Substitutions in a minibinder against a Eubacterium Rossmann fold protein

The target, a TIGR00730 family protein from Eubacterium sp.: MAFACVFCSASKSIDKGYIYEAEKVGEILSEYGYDLVYGGDKVGLMGAISQSMKKNNSKIVGVCVKDMYYEEKYNENCDEIVICDGLSERKQCMKKMADLFLVLPGGIGTLDELIEVISEKKLGYMKQTIIIYDSKGIYDEFFFGIENLIKEKFIKSDIRTLWYRVSDLKSLINMLDREKMKQV

The starting 69-residue minibinder: MIDAGEGTEAEMYRLKAELEAALERKSREEGRPLTPLVPVAPVKTPDGRPKVRLYVDSEEALRVARALL

A model of the two together, with the target as the first chain:
């Protein structure tokens, strides 16, 4: 059984369109036989994708820091909660479990996680596919910033091969089909 | 992640600290990085008694854990 590691927002105040898409992404991941490893929160997109995948019989593993666990801020519906000493260990646990990375909309913590997996893949420390699902273009200006760094030669242009940005569910399905073919 | 044992919360956090220290010492002695990734997970028990499982991220870390026992 393969794990999809999902990085995304736990913000409560986000538009319901993002929530709906996270639910649909979760359904698709479960249909492809993925279990979930994620940040362990019960709200926002974290809540949406974990509940969707649980409903569709995926195993749900939440990874949280001690404070989150003992303050009871974690999602109790996870099949397992892994407790880490700090944020660095939490990211390492999530990465160690992942067979695929999927990035949904999120804020600075999601970008931190995304940049870390790109950086490690660039250095050859990992090989997992990185898929960024962004139907509303919320990351467009972030990637424009990356293009400026490529233009100024701080980053080599082959970095673009390290991730796949998809903007709709059909494109996500095509990427998951491609990923499944690698396992044959 | 490899199951390295379970017990009371106090027992498993003590073993975690000992294992982290042992992995760091081994890393220094062998002149190579060893990442001491030793997370814990609560275990749901039928009788409701609290138990905690300890994980390691490699067979090498598991061997070190066994040597501490």

The site comprised a target strand, Asp79 to Cys84, and neighbouring loops and helices, with Lys66, Tyr69 and Tyr70 on one flank and Glu89, Gln92, Cys93 and Lys96 on the other. The binder laid its second strand along the target strand, with its first helix alongside. All structures and binding effects described here were computed, not measured.

The first trial was V40T, where the binder's Val40 formed a backbone hydrogen bond with the target's Ile83. The substitution was predicted to impair binding. No reliable pose emerged. Threonine keeps valine's shape and backbone, so its hydroxyl may have been unwelcome.

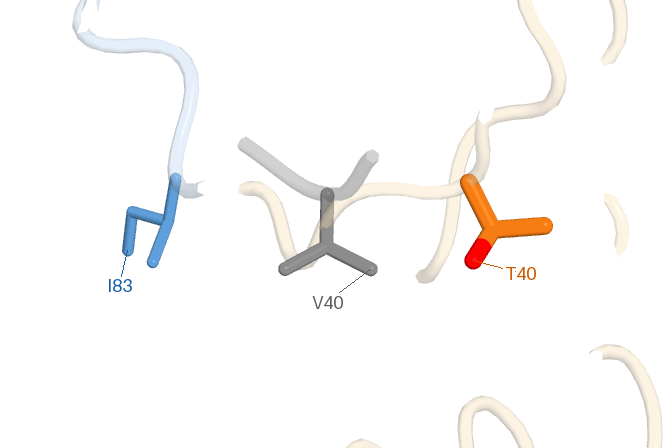
V40T, overlaid on the earlier pose near target Ile83, with the old side chain gray, the new one orange and target residues blue. Only one of the repeated predictions is pictured each time, with dashes for its possible hydrogen bonds; the description keeps to bonds found in a majority of the models.

A41I enlarged an alanine that rested on the target's Glu80. The variant's predicted affinity came out behind the running best. Its placement was uncertain, possibly because isoleucine crowded the paired strands.

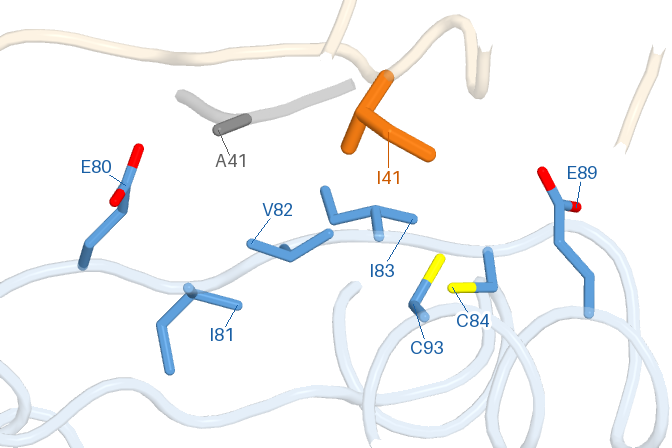
A41I, overlaid on the earlier pose beside target Glu80 to Cys84.

K16R replaced a first-helix lysine that formed salt bridges with the target's Asp85 and Glu89. The binder was expected to bind less tightly. No dependable complex was obtained, and since the charge was conserved, the cause remained unclear.

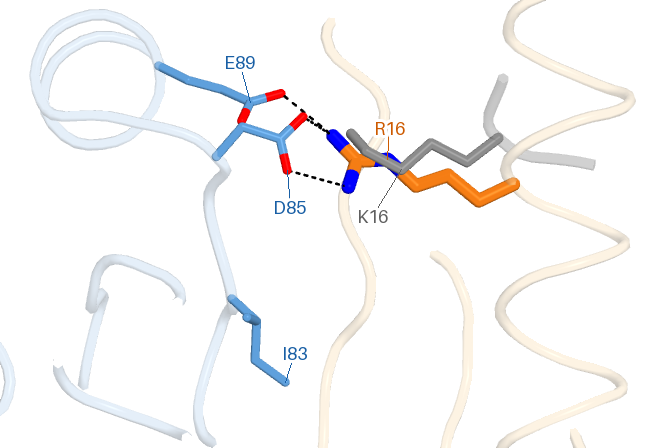
K16R with target Ile83, Asp85 and Glu89.

V38K changed a second-strand valine that had no consistent target contact. The modelled variant underperformed the running best. Its docking was unresolved; losing a good strand-forming residue may have unsettled the binder itself.

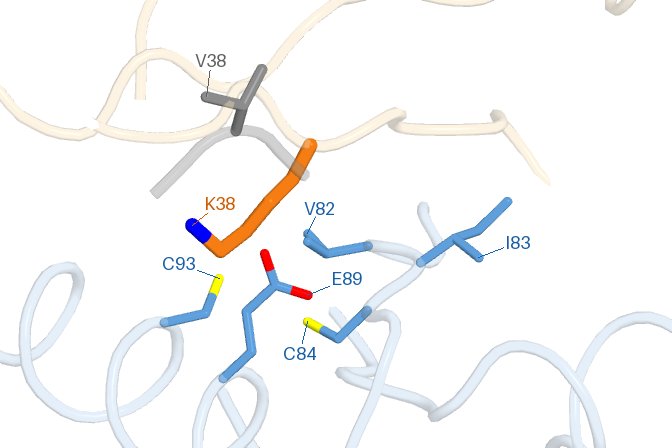
V38K with target Val82 to Cys84, Glu89 and Cys93.

P42R replaced a second-strand proline lying against the target's Tyr69 and Ile83. It was predicted to improve binding and was carried forward. Arg42 still leaned on Tyr69 and formed a backbone hydrogen bond with the target's Ile81. The binder's Ala41 now met Val82 and its Lys44 paired with the backbone of Asp79, although its Lys16 lost the bridge to Asp85. Proline lacks an amide hydrogen, so replacing it probably let the strand pairing extend.

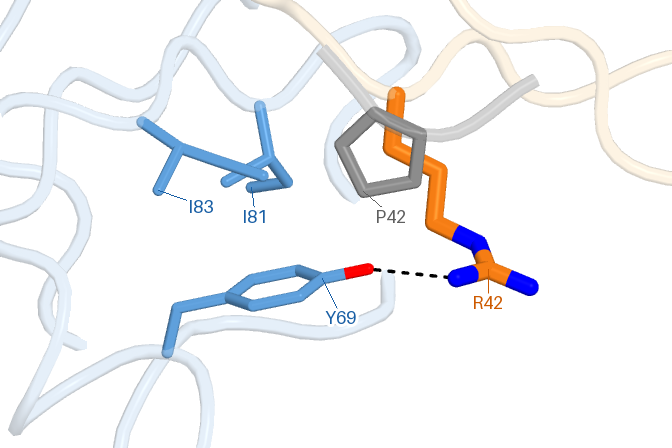
P42R with target Tyr69, Ile81 and Ile83.

P39D altered the strand's other proline, which sat on the target's Val82 and Cys93. Computed affinity fell far behind the running best. No credible pose was found, plausibly because a carboxylate suited neither this nonpolar patch nor the target's nearby Glu89.

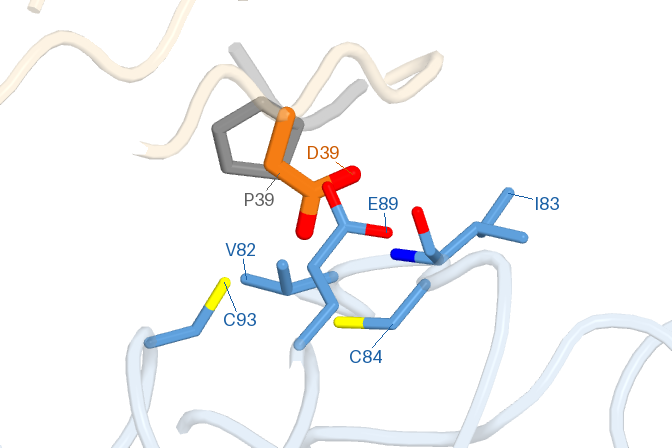
P39D, overlaid on the earlier pose near target Val82, Glu89 and Cys93.

A41T revisited the alanine, now touching the target's Val82. The binder was expected to bind about as tightly as before, and alanine stayed. Thr41 kept that contact, while gains along the binder's first helix accompanied losses elsewhere. Threonine apparently fitted where the larger isoleucine had not, though the two were tried in different backgrounds.

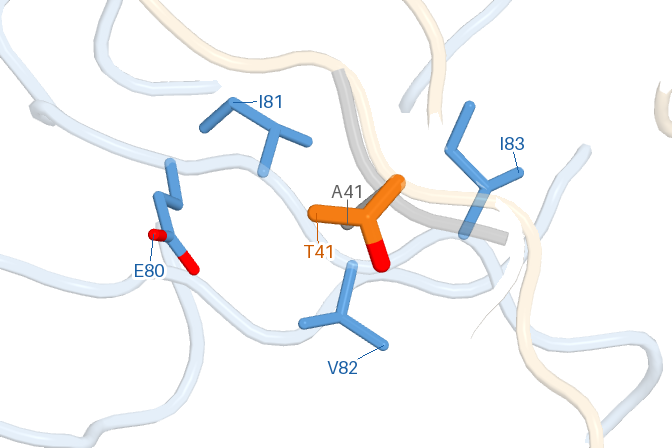
A41T with target Glu80 to Ile83.

P39G removed the ring that covered the target's Val82 and Cys93. The variant was predicted to underperform the running best by a wide margin. Gly39 held no lasting contact, and salt bridges gained elsewhere did not compensate. The patch seemed to need nonpolar cover, and glycine may also have loosened the strand.

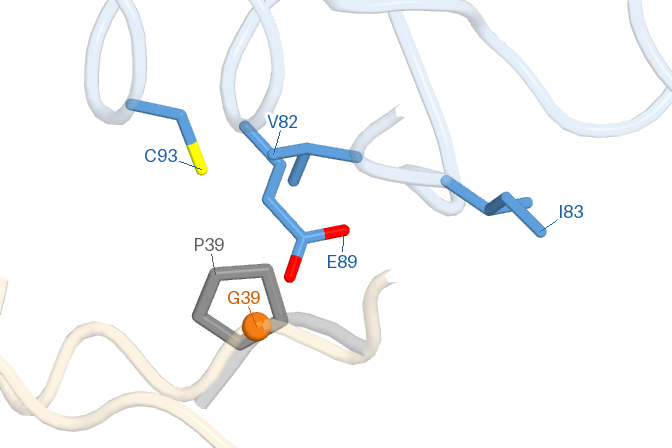
P39G with target Val82, Ile83, Glu89 and Cys93.

R42Y exchanged the arginine that engaged the target's Tyr69 and Ile81. In the prediction, it impaired binding. The pose shifted: Tyr42 lay against the target's Ile83 and bonded to its backbone, while the binder's Leu37 left Glu89 and Gln92. The ring may have favored a poorer strand alignment.

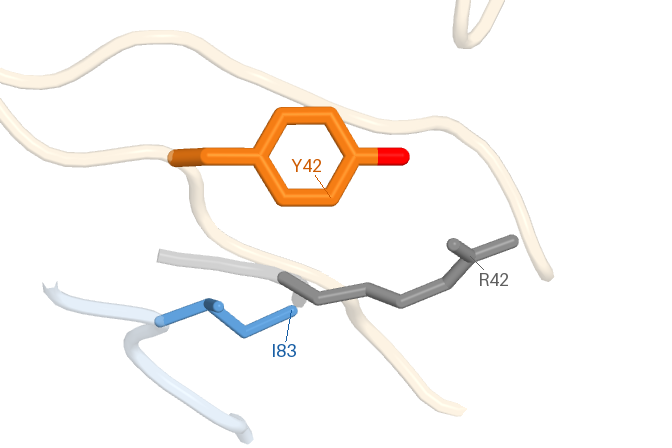
R42Y near target Ile83, with the old binder overlaid on the new pose.

L37F enlarged a loop leucine that nestled against the target's Glu89, Gln92 and Cys93. Predicted affinity came out behind the running best. Phe37 kept those partners and reached Lys96, but the binder's Pro39 lost hold of Val82 and Cys93. The added bulk probably lifted the strand off that patch.

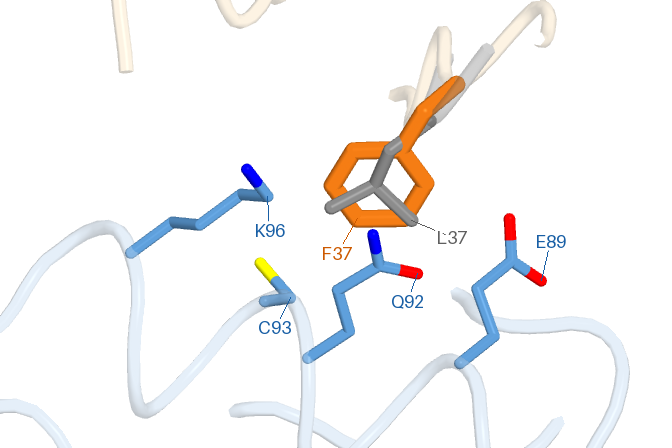
L37F with target Glu89, Gln92, Cys93 and Lys96.

R42H again replaced the arginine beside the target's Tyr69 and Ile81. Binding was expected to be less tight. As with tyrosine, the pose moved, His42 paired with the target's Ile83, and the binder's Leu37 lost contacts. An amide hydrogen alone thus seemed insufficient; arginine's long, flexible chain probably mattered too.

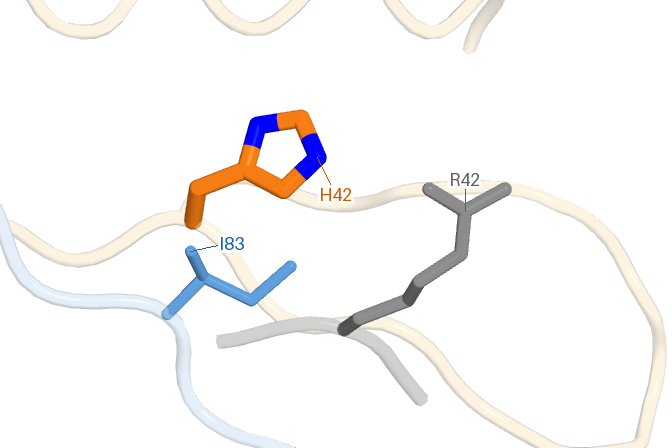
R42H near target Ile83, with the old binder overlaid on the new pose.

P39V returned to the proline over the target's Val82 and Cys93. The modelled variant outperformed the running best and succeeded it. Val39 touched the target's Val82 and Glu89, while the binder's Tyr13 met Lys66 and its Lys16 bridged Asp85 and Glu89. Valine likely combined nonpolar cover with a preference for strand geometry.

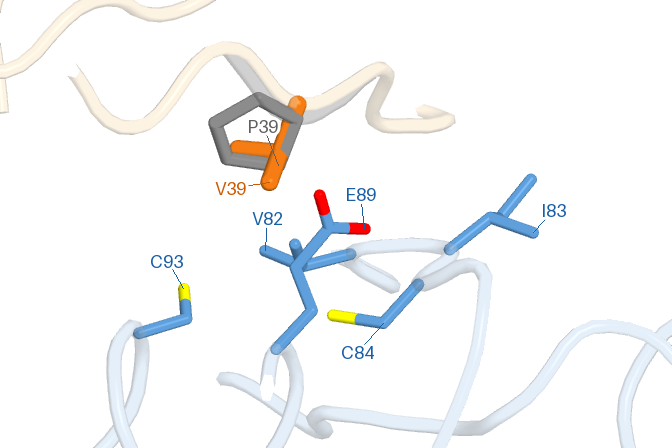
P39V with target Val82 to Cys84, Glu89 and Cys93.

K44R changed a loop lysine that lay against the target's Asp79 and paired with its backbone. It had no clear predicted effect on binding and was not retained. Arg44 kept those contacts and bonded to the backbone of the target's Asn77, but approached its positively charged Lys54, while the binder's Arg42 lost a hydrogen bond to Tyr69. These effects may have cancelled.

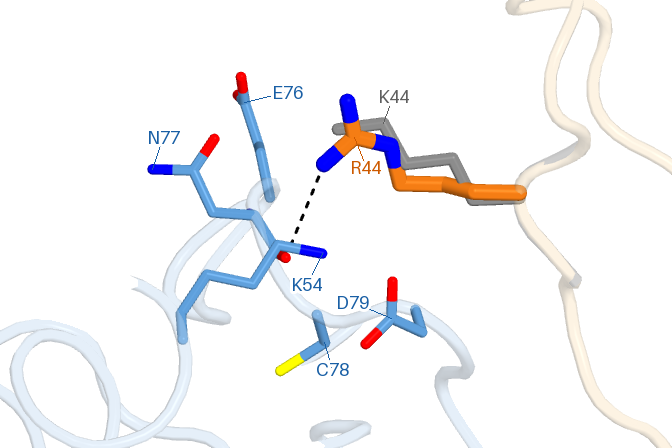
K44R with target Lys54 and Glu76 to Asp79.

E9F replaced a first-helix glutamate hydrogen-bonded to the target's Tyr70. Computed affinity came out about even, so glutamate remained. Phe9 settled against the target's Tyr69 and Ile83, apparently trading a polar bond for packing of similar value.

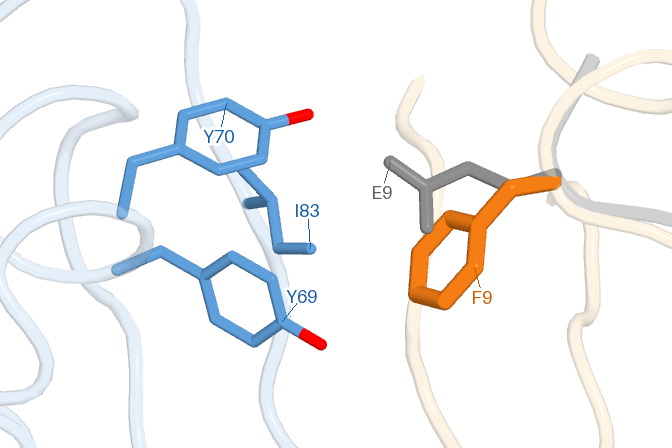
E9F with target Tyr69, Tyr70 and Ile83.

E9I replaced the same partner of the target's Tyr70. The binder was expected to bind roughly as tightly, and the running best stood. Ile9 only grazed the target's Tyr69, Tyr70 and Ile83, suggesting that little depended on this position.

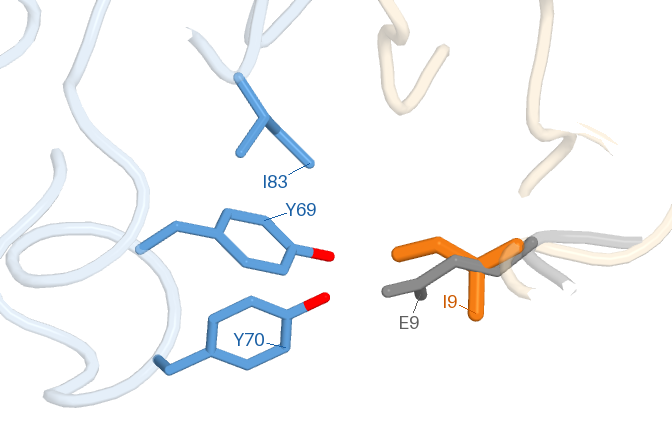
E9I with target Tyr69, Tyr70 and Ile83.

Y13F removed the hydroxyl from a first-helix tyrosine resting on the target's Lys66. The variant was predicted to outperform the running best and was adopted. Phe13 contacted both Lys66 and the target's Ile83, and the binder's Glu9 gained a hydrogen bond to Tyr69. Without its hydroxyl, the ring could presumably sit more comfortably against nonpolar surface.

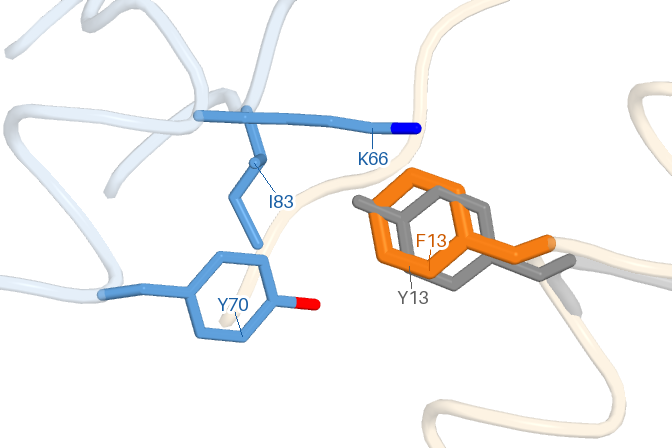
Y13F with target Lys66, Tyr70 and Ile83.

V39S replaced the valine touching the target's Val82 and Glu89. It was predicted to impair binding and was set aside. Ser39 merely brushed those residues and Cys93, consistent with a small, polar side chain leaving the patch poorly covered.

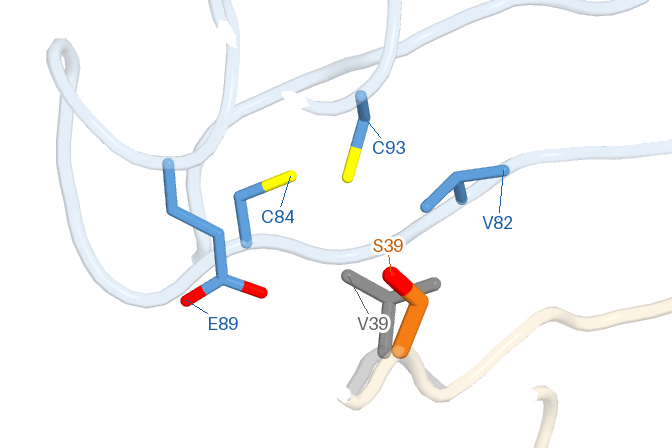
V39S with target Val82, Cys84, Glu89 and Cys93.

The best design overall was Y13F/P39V/P42R, with a confidently modelled interface and far better predicted binding than the start: MIDAGEGTEAEMFRLKAELEAALERKSREEGRPLTPLVVVARVKTPDGRPKVRLYVDSEEALRVARALL

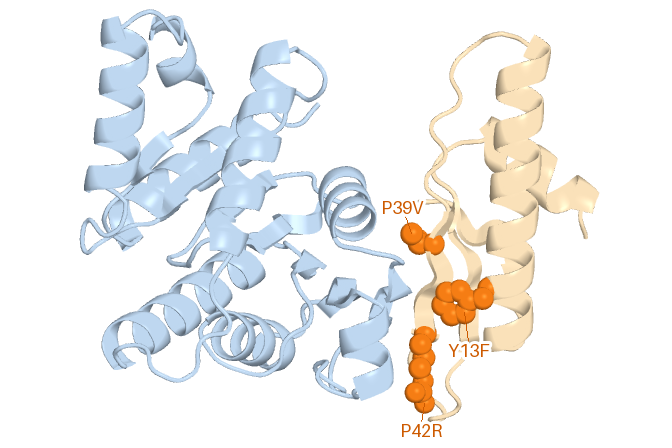
The final complex, with the target pale blue, the binder pale orange and the side chains of Y13F/P39V/P42R as orange spheres.

The predictions favored a binder that paired backbones with the target's exposed strand, Val40 with Ile83, Arg42 with Ile81 and Lys44 with Asp79. Binder position 39 was best served by a compact nonpolar side chain over the target's Val82, valine rather than proline, and did poorly with aspartate, glycine or serine. Position 42 favored arginine along the target's Tyr69 over proline or an aromatic ring. The rest of the strand did best with valine kept at 38 and 40 and a small residue at 41.

On the flanks, the models preferred phenylalanine at binder position 13, against the target's Lys66 and Ile83, and lysine rather than arginine at 16, facing its Asp85 and Glu89. Leucine suited position 37 better than phenylalanine, while positions 9 and 44 tolerated the substitutions tried. Additional contacts alone did not ensure better predicted binding: bulk that displaced the paired strand, and polar groups on the nonpolar patch, were the chief features to avoid.